# Designing a nanobody against ketosteroid isomerase

The starting design was a 112-residue nanobody (VHH) modelled against ketosteroid isomerase from Anaerolineales, on a site made of helices and neighbouring loops. All structures and binding effects described here were computed, not measured.

Target sequence: MSREQIEQTVSDYFAAIRSMDGQAFVAVFAADAVSHDPVGAPPVSGYDDLRKFFKGMESTFSQLIMTETAVYINKNEAAVHWQAEGTGQNGKTTVFSGINLFTCNDEGKISSLRAYWDPRAMLAQLKG

Starting nanobody: EVQLVESGGGLVQAGGSLRLSCVASGIDIDINYMAWYRQPPGNERDWVATISVFITSYADSVKGRFTVSRDNAKNTLYLQMNSLEPEDTATYYCWDYYTEIWGQGTLVTVSS

Residues are numbered sequentially along each chain, not by an antibody scheme.

In CDR1, Asp28 and Asp30 formed salt bridges with target Lys127, Ile31 lay against target Arg120, Leu123 and Lys127, and Tyr33 met target Pro38, Ala41 and Pro119. In CDR2, Phe54 nestled among target Phe53, Gly56, Met57, Thr60, Phe61, Trp117 and Met122, flanked by nanobody Val53 and Ile55. Nanobody Trp47 and Thr50 rested on target Pro42, while Tyr97 and Tyr98 of CDR3 hydrogen-bonded to the target backbone.

Each mutant was made from, and compared with, the best design so far, called the template. All mutations are in the nanobody.

## 1. Positions 33 and 54

Tyr33→Asp + Phe54→Tyr lowered predicted affinity sharply. The mutant could not be placed reliably on the target. Aspartate put a charge where a CDR1 ring had met proline and alanine, and tyrosine added a hydroxyl to the CDR2 ring in its mostly nonpolar pocket. Either could have been costly.

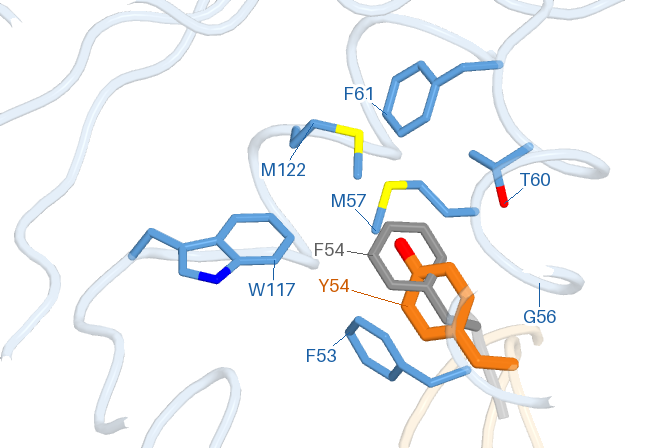
Phe54→Tyr near target Phe53, Met57, Trp117 and Met122, with the old side chain gray, the new one orange and target residues blue. In every panel, a dashed line is a polar contact in that particular model; a bond that most other predictions lack is treated as absent in the text.

## 2. Positions 32, 50, 54 and 97

With Asn32→Tyr + Thr50→Pro + Phe54→Tyr + Tyr97→Ser, predicted affinity was far lower. No dependable binding mode emerged. Asn32 had only grazed target Arg120, but Thr50 had rested on target Pro42 and Tyr97 had bonded to the backbone of target Val39. Tyrosine at 54 was shared with mutant 1, which made it a suspect without isolating its effect.

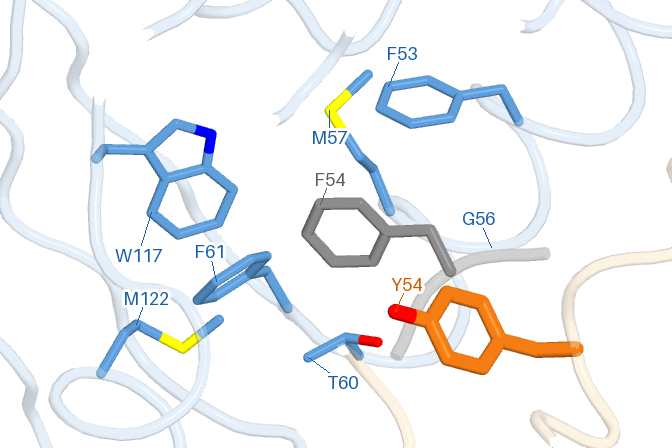
Phe54→Tyr overlaid on the template's pose, with target Phe53, Met57, Phe61 and Trp117.

## 3. Position 33

Tyr33→Thr alone caused a large fall in predicted affinity. The model no longer settled on a position for the nanobody. Threonine is probably too short to span target Pro38, Ala41 and Pro119, whose nonpolar surfaces suit a broad aromatic ring.

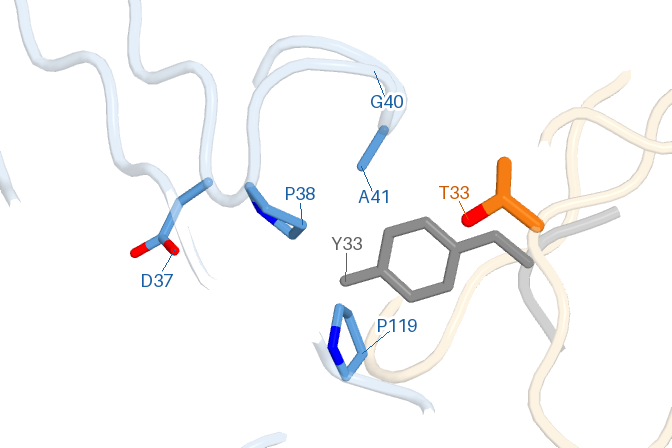
Tyr33→Thr beside target Pro38, Ala41 and Pro119.

## 4. Positions 28, 32, 33 and 97

Predicted affinity fell with Asp28→Gln + Asn32→Trp + Tyr33→Met + Tyr97→Trp. Neutral Gln28 lost the salt bridge to target Lys127, and Met33 kept only target Ala41 of the tyrosine's partners. Trp32 leaned on target Arg120, while Trp97 bonded to the backbone of target Gly40 instead of Val39. Nanobody Tyr98 also lost its backbone hydrogen bond. The new tryptophan contacts apparently did not cover these losses.

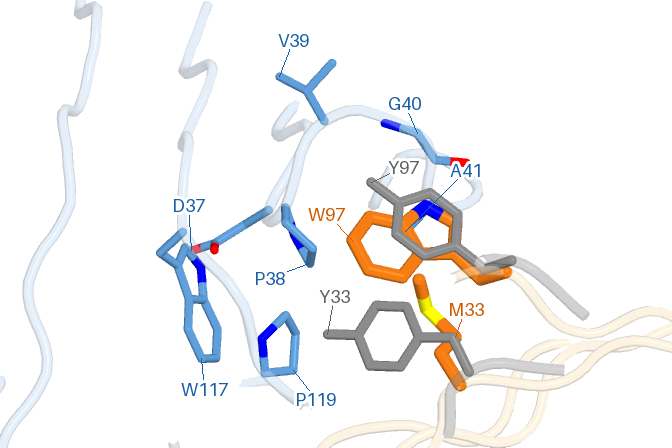
Tyr97→Trp and Tyr33→Met near target Pro38, Val39, Gly40, Ala41 and Pro119.

## 5. Position 97

Tyr97→Ala gave a lower predicted affinity. The mutant's placement was uncertain. This CDR3 tyrosine had lain against target Gly40 and hydrogen-bonded to the backbone of target Val39, contacts that a methyl group is unlikely to replace and that the starting design may have depended on.

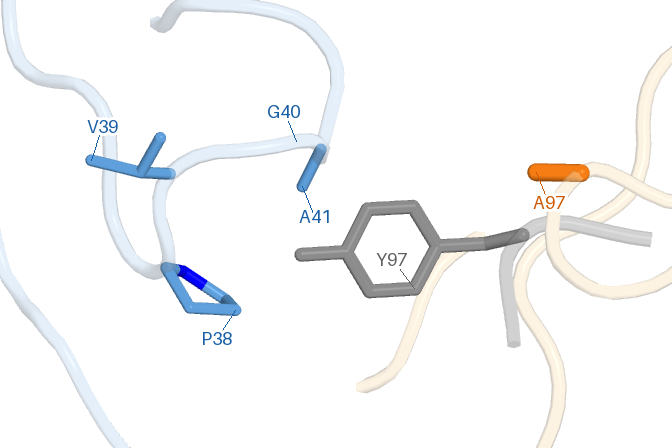
Tyr97→Ala beside target Val39 and Gly40.

## 6. Position 54

Predicted affinity dropped with Phe54→Leu. Leucine reached only target Thr60 and Trp117, leaving the rest of the pocket untouched. Nanobody Tyr33, Thr50 and Ile55 lost contact with target Pro119, Pro42 and Lys52 respectively, although Tyr98 gained a hydrogen bond to target Asp118. Hydrophobicity alone seemed insufficient here, and the ring's size and flat shape probably mattered.

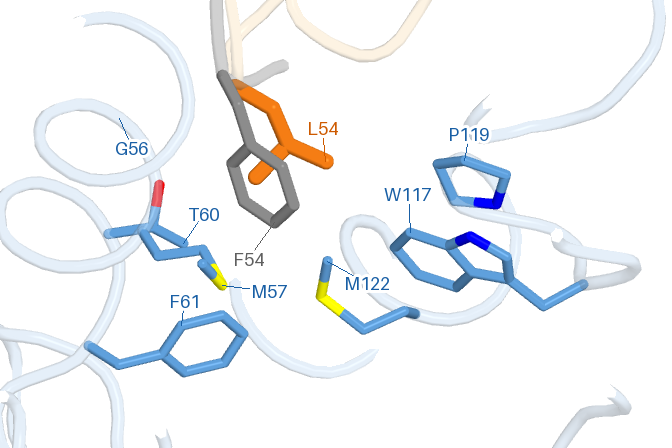
Phe54→Leu among target Met57, Thr60, Phe61, Trp117 and Met122.

## 7. Positions 30, 50, 54 and 97

Asp30→Phe + Thr50→Ala + Phe54→Ile + Tyr97→Ile brought predicted affinity down steeply. No reliable complex was obtained. The mutations removed one charge partner of target Lys127, shortened the side chain on target Pro42, and replaced both the pocket ring and a hydrogen-bonding tyrosine with isoleucine. Their separate costs were unknown.

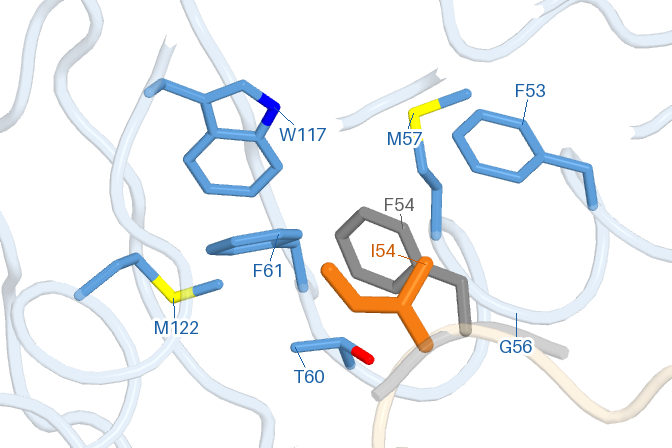
Phe54→Ile among target Phe53, Met57, Phe61, Trp117 and Met122.

## 8. Positions 31, 33, 54 and 98

For Ile31→Glu + Tyr33→Pro + Phe54→Arg + Tyr98→Ala, predicted affinity was much lower. The binding mode was unresolved. Charges replaced hydrophobic side chains at target Leu123 and in the pocket, where burying arginine would probably be expensive. The rings that had met target Pro119 and Arg120 were removed too, so no single cause stood out.

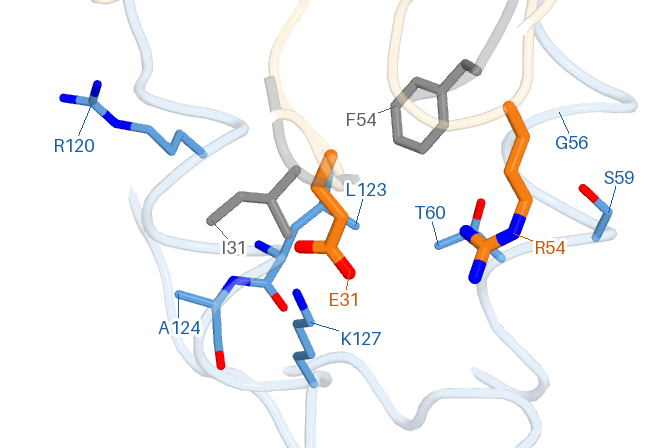
Phe54→Arg and Ile31→Glu overlaid on the template's pose, with target Thr60, Arg120, Leu123 and Lys127.

## 9. Positions 29 and 53

Ile29→Val + Val53→Ala raised predicted affinity, and this mutant became the template. Position 29 in CDR1 had no lasting target contact in either form. In CDR2, Val53 had pressed against target Pro119 and Leu123, whereas alanine only brushed these and Thr60.

Nanobody Tyr33 traded target Pro38 and Pro119 for Pro42 and hydrogen bonds to the backbone of Gly40 and Ala41. Smaller side chains may have let the loops settle differently, though neither mutation was tested alone.

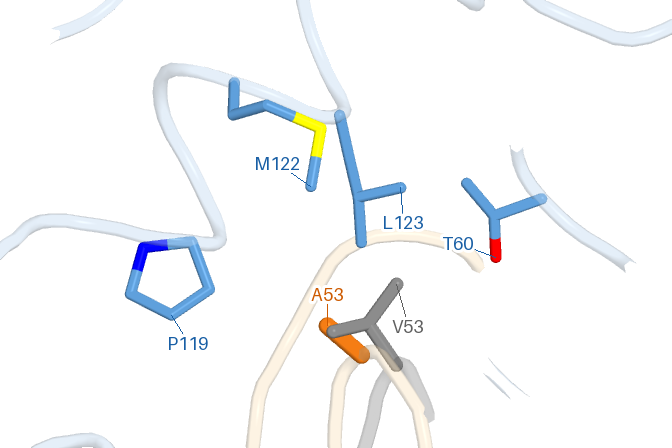
Val53→Ala near target Thr60, Pro119, Met122 and Leu123.

## 10. Positions 30, 32, 55 and 57

Predicted affinity rose with Asp30→Gly + Asn32→Asp + Ile55→Tyr + Ser57→Ala, and all four were carried forward. In CDR1, Gly30 gave up a salt bridge to target Lys127, but Asp32 formed one with target Arg120, which asparagine had only grazed. In CDR2, Tyr55 kept isoleucine's contacts with target Val44 and Lys52, lost Phe53 and added a hydrogen bond to Asp49. Ala57 sat more firmly on target Pro42 than serine had.

Nanobody Tyr33 returned to target Pro38 and Pro119, losing the contacts gained in mutant 9. The new polar pairings were plausible contributors, but the improvement belonged to the set.

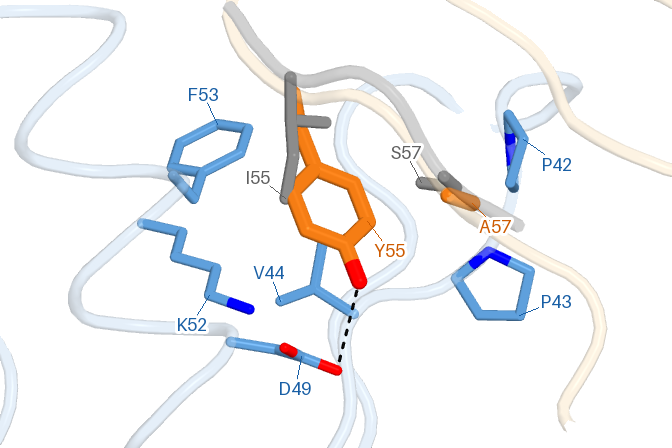
Ile55→Tyr and Ser57→Ala near target Pro42, Val44, Asp49, Lys52 and Phe53.

## 11. Positions 32, 50, 52 and 55

A large drop in predicted affinity followed Asp32→Glu + Thr50→Phe + Ser52→Phe + Tyr55→Asn. The nanobody had no convincing placement. Two bulky rings may have crowded CDR2, one at the contact with target Pro42 and one where serine had made no steady contact. The mutant also lengthened the acid facing target Arg120 and removed the tyrosine bonded to target Asp49.

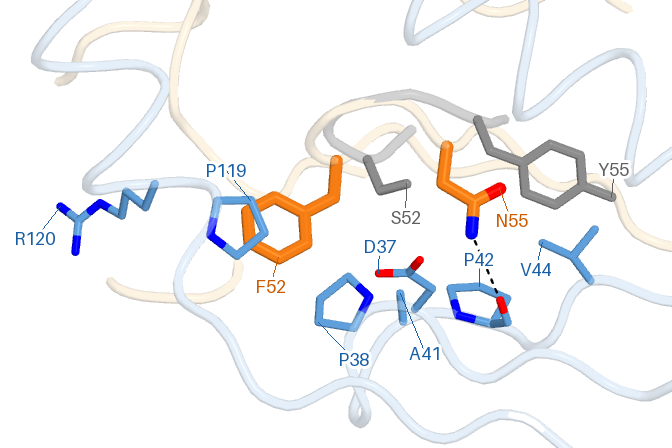
Tyr55→Asn and Ser52→Phe with target Pro38, Ala41, Pro42 and Val44.

## 12. Positions 31, 54, 55 and 98

Ile31→Val + Phe54→Leu + Tyr55→Leu + Tyr98→Arg left predicted affinity far below the template's. Its position on the target was uncertain. Leucine at 54 had already been unfavorable alone, and a leucine side chain at 55 cannot hydrogen-bond to target Asp49. Val31 offered less surface to target Leu123, and Arg98 may have been repelled by target Arg120.

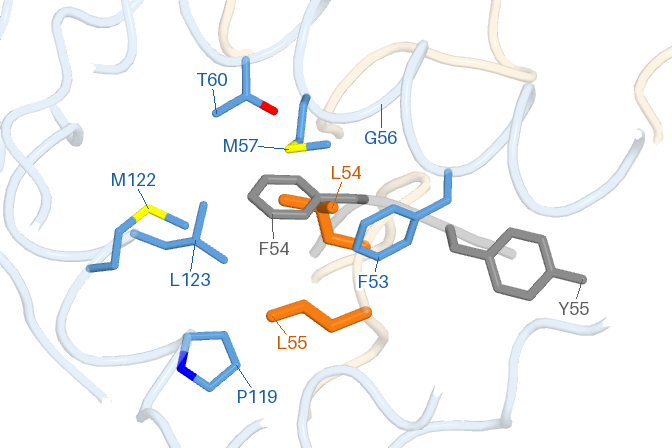
Phe54→Leu and Tyr55→Leu with target Phe53, Met57, Thr60 and Met122.

## 13. Positions 31 and 32

Predicted affinity fell sharply with Ile31→Phe + Asp32→Glu. Phe31 kept isoleucine's contacts with target Arg120, Leu123 and Ala124 and added Lys127. Glu32 retained the salt bridge to target Arg120 but no longer lay snugly against it, and nanobody Ala57 lost target Pro42. These modest changes did not explain so large a fall, although the bigger CDR1 side chains may have shifted the fit.

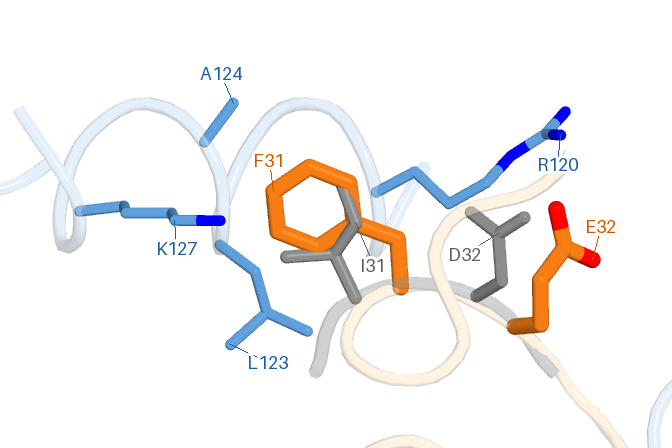
Ile31→Phe and Asp32→Glu beside target Arg120, Leu123, Ala124 and Lys127.

## 14. Position 97

With Tyr97→Asp, predicted affinity was higher, and the mutant became the template. By this stage the tyrosine had lost its backbone hydrogen bond and merely skimmed target Gly40. Aspartate made no steady contact, so the contacts did not explain the gain. The contrast with mutant 5 could reflect the different replacement, or a ring that had become dispensable as the interface changed.

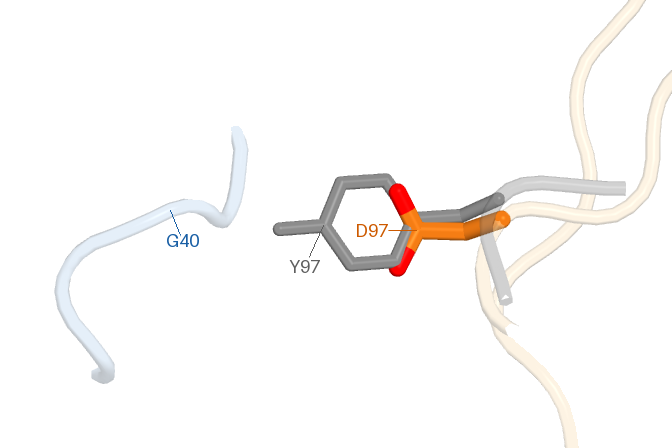
Tyr97→Asp near target Gly40.

## 15. Position 28

Asp28→Asn reduced predicted affinity. Aspartate had formed a salt bridge with target Lys127, while the similarly sized but neutral asparagine made no lasting contact. This pointed to the charge as the useful feature, in line with the bridge lost by glutamine in mutant 4.

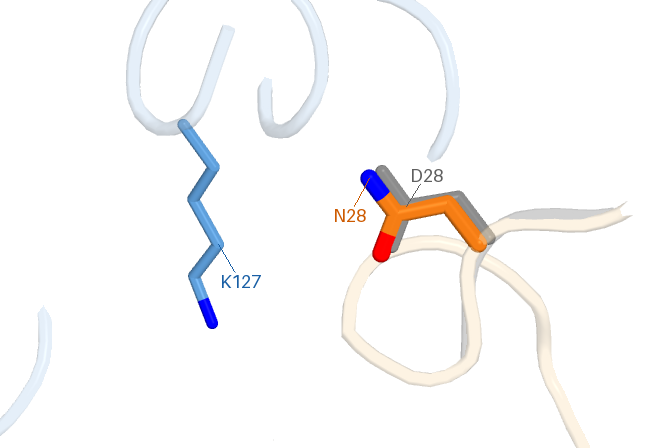
Asp28→Asn beside target Lys127.

## 16. Position 50

Thr50→Ile made predicted affinity much lower. Isoleucine still touched target Pro42, but nanobody Ala57 no longer did. The larger side chain may have displaced its neighbour, or threonine's hydroxyl may have supported CDR2. The one lost contact did not fully account for the size of the effect.

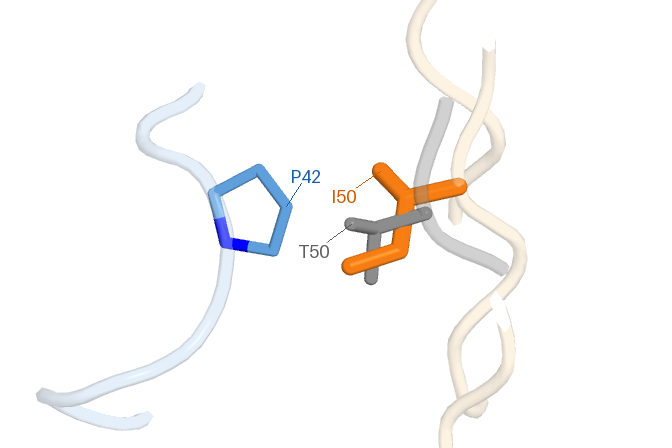
Thr50→Ile beside target Pro42.

## The final design

Mutant 14 was the best overall, carrying Ile29→Val + Asp30→Gly + Asn32→Asp + Val53→Ala + Ile55→Tyr + Ser57→Ala + Tyr97→Asp. Its predicted affinity was far higher than the starting design's, and its interface was modelled with moderate confidence.

Final nanobody: EVQLVESGGGLVQAGGSLRLSCVASGIDVGIDYMAWYRQPPGNERDWVATISAFYTAYADSVKGRFTVSRDNAKNTLYLQMNSLEPEDTATYYCWDDYTEIWGQGTLVTVSS

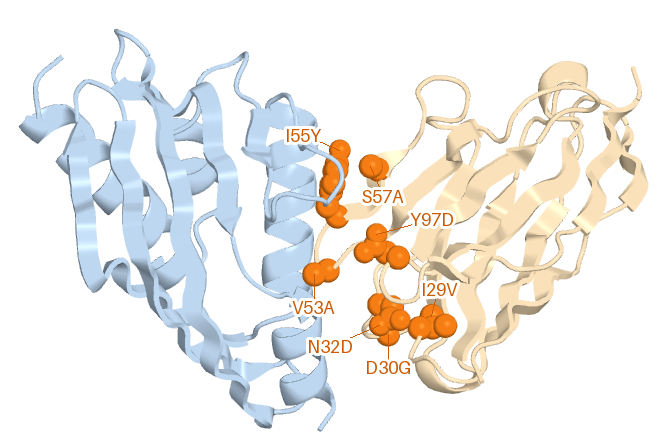
The final complex, with the target pale blue, the nanobody pale orange and side chains that differ from the start as orange spheres.

## What this target wants

The predictions favored two aromatic anchors on the nanobody: Phe54 in the pocket lined by target Phe53, Met57, Phe61, Trp117 and Met122, and Tyr33 against target Ala41 and Pro119. Every mutant that replaced either had lower predicted affinity.

Around them, the models favored short acids facing basic residues, with nanobody Asp28 at target Lys127 and Asp32 at target Arg120. The best design also held hydrophobic Ile31 against target Leu123, Tyr98 against target Arg120, and Tyr55 hydrogen-bonded to target Asp49, though these were never varied alone. Compact side chains, Thr50 and Ala57, suited target Pro42. Alanine at 53 was accommodated, and aspartate was preferred to tyrosine at 97 in the later template.

The predictions argued against shrinking either anchor, neutralizing Asp28, adding bulk at position 50, or enlarging positions 31 and 32 together.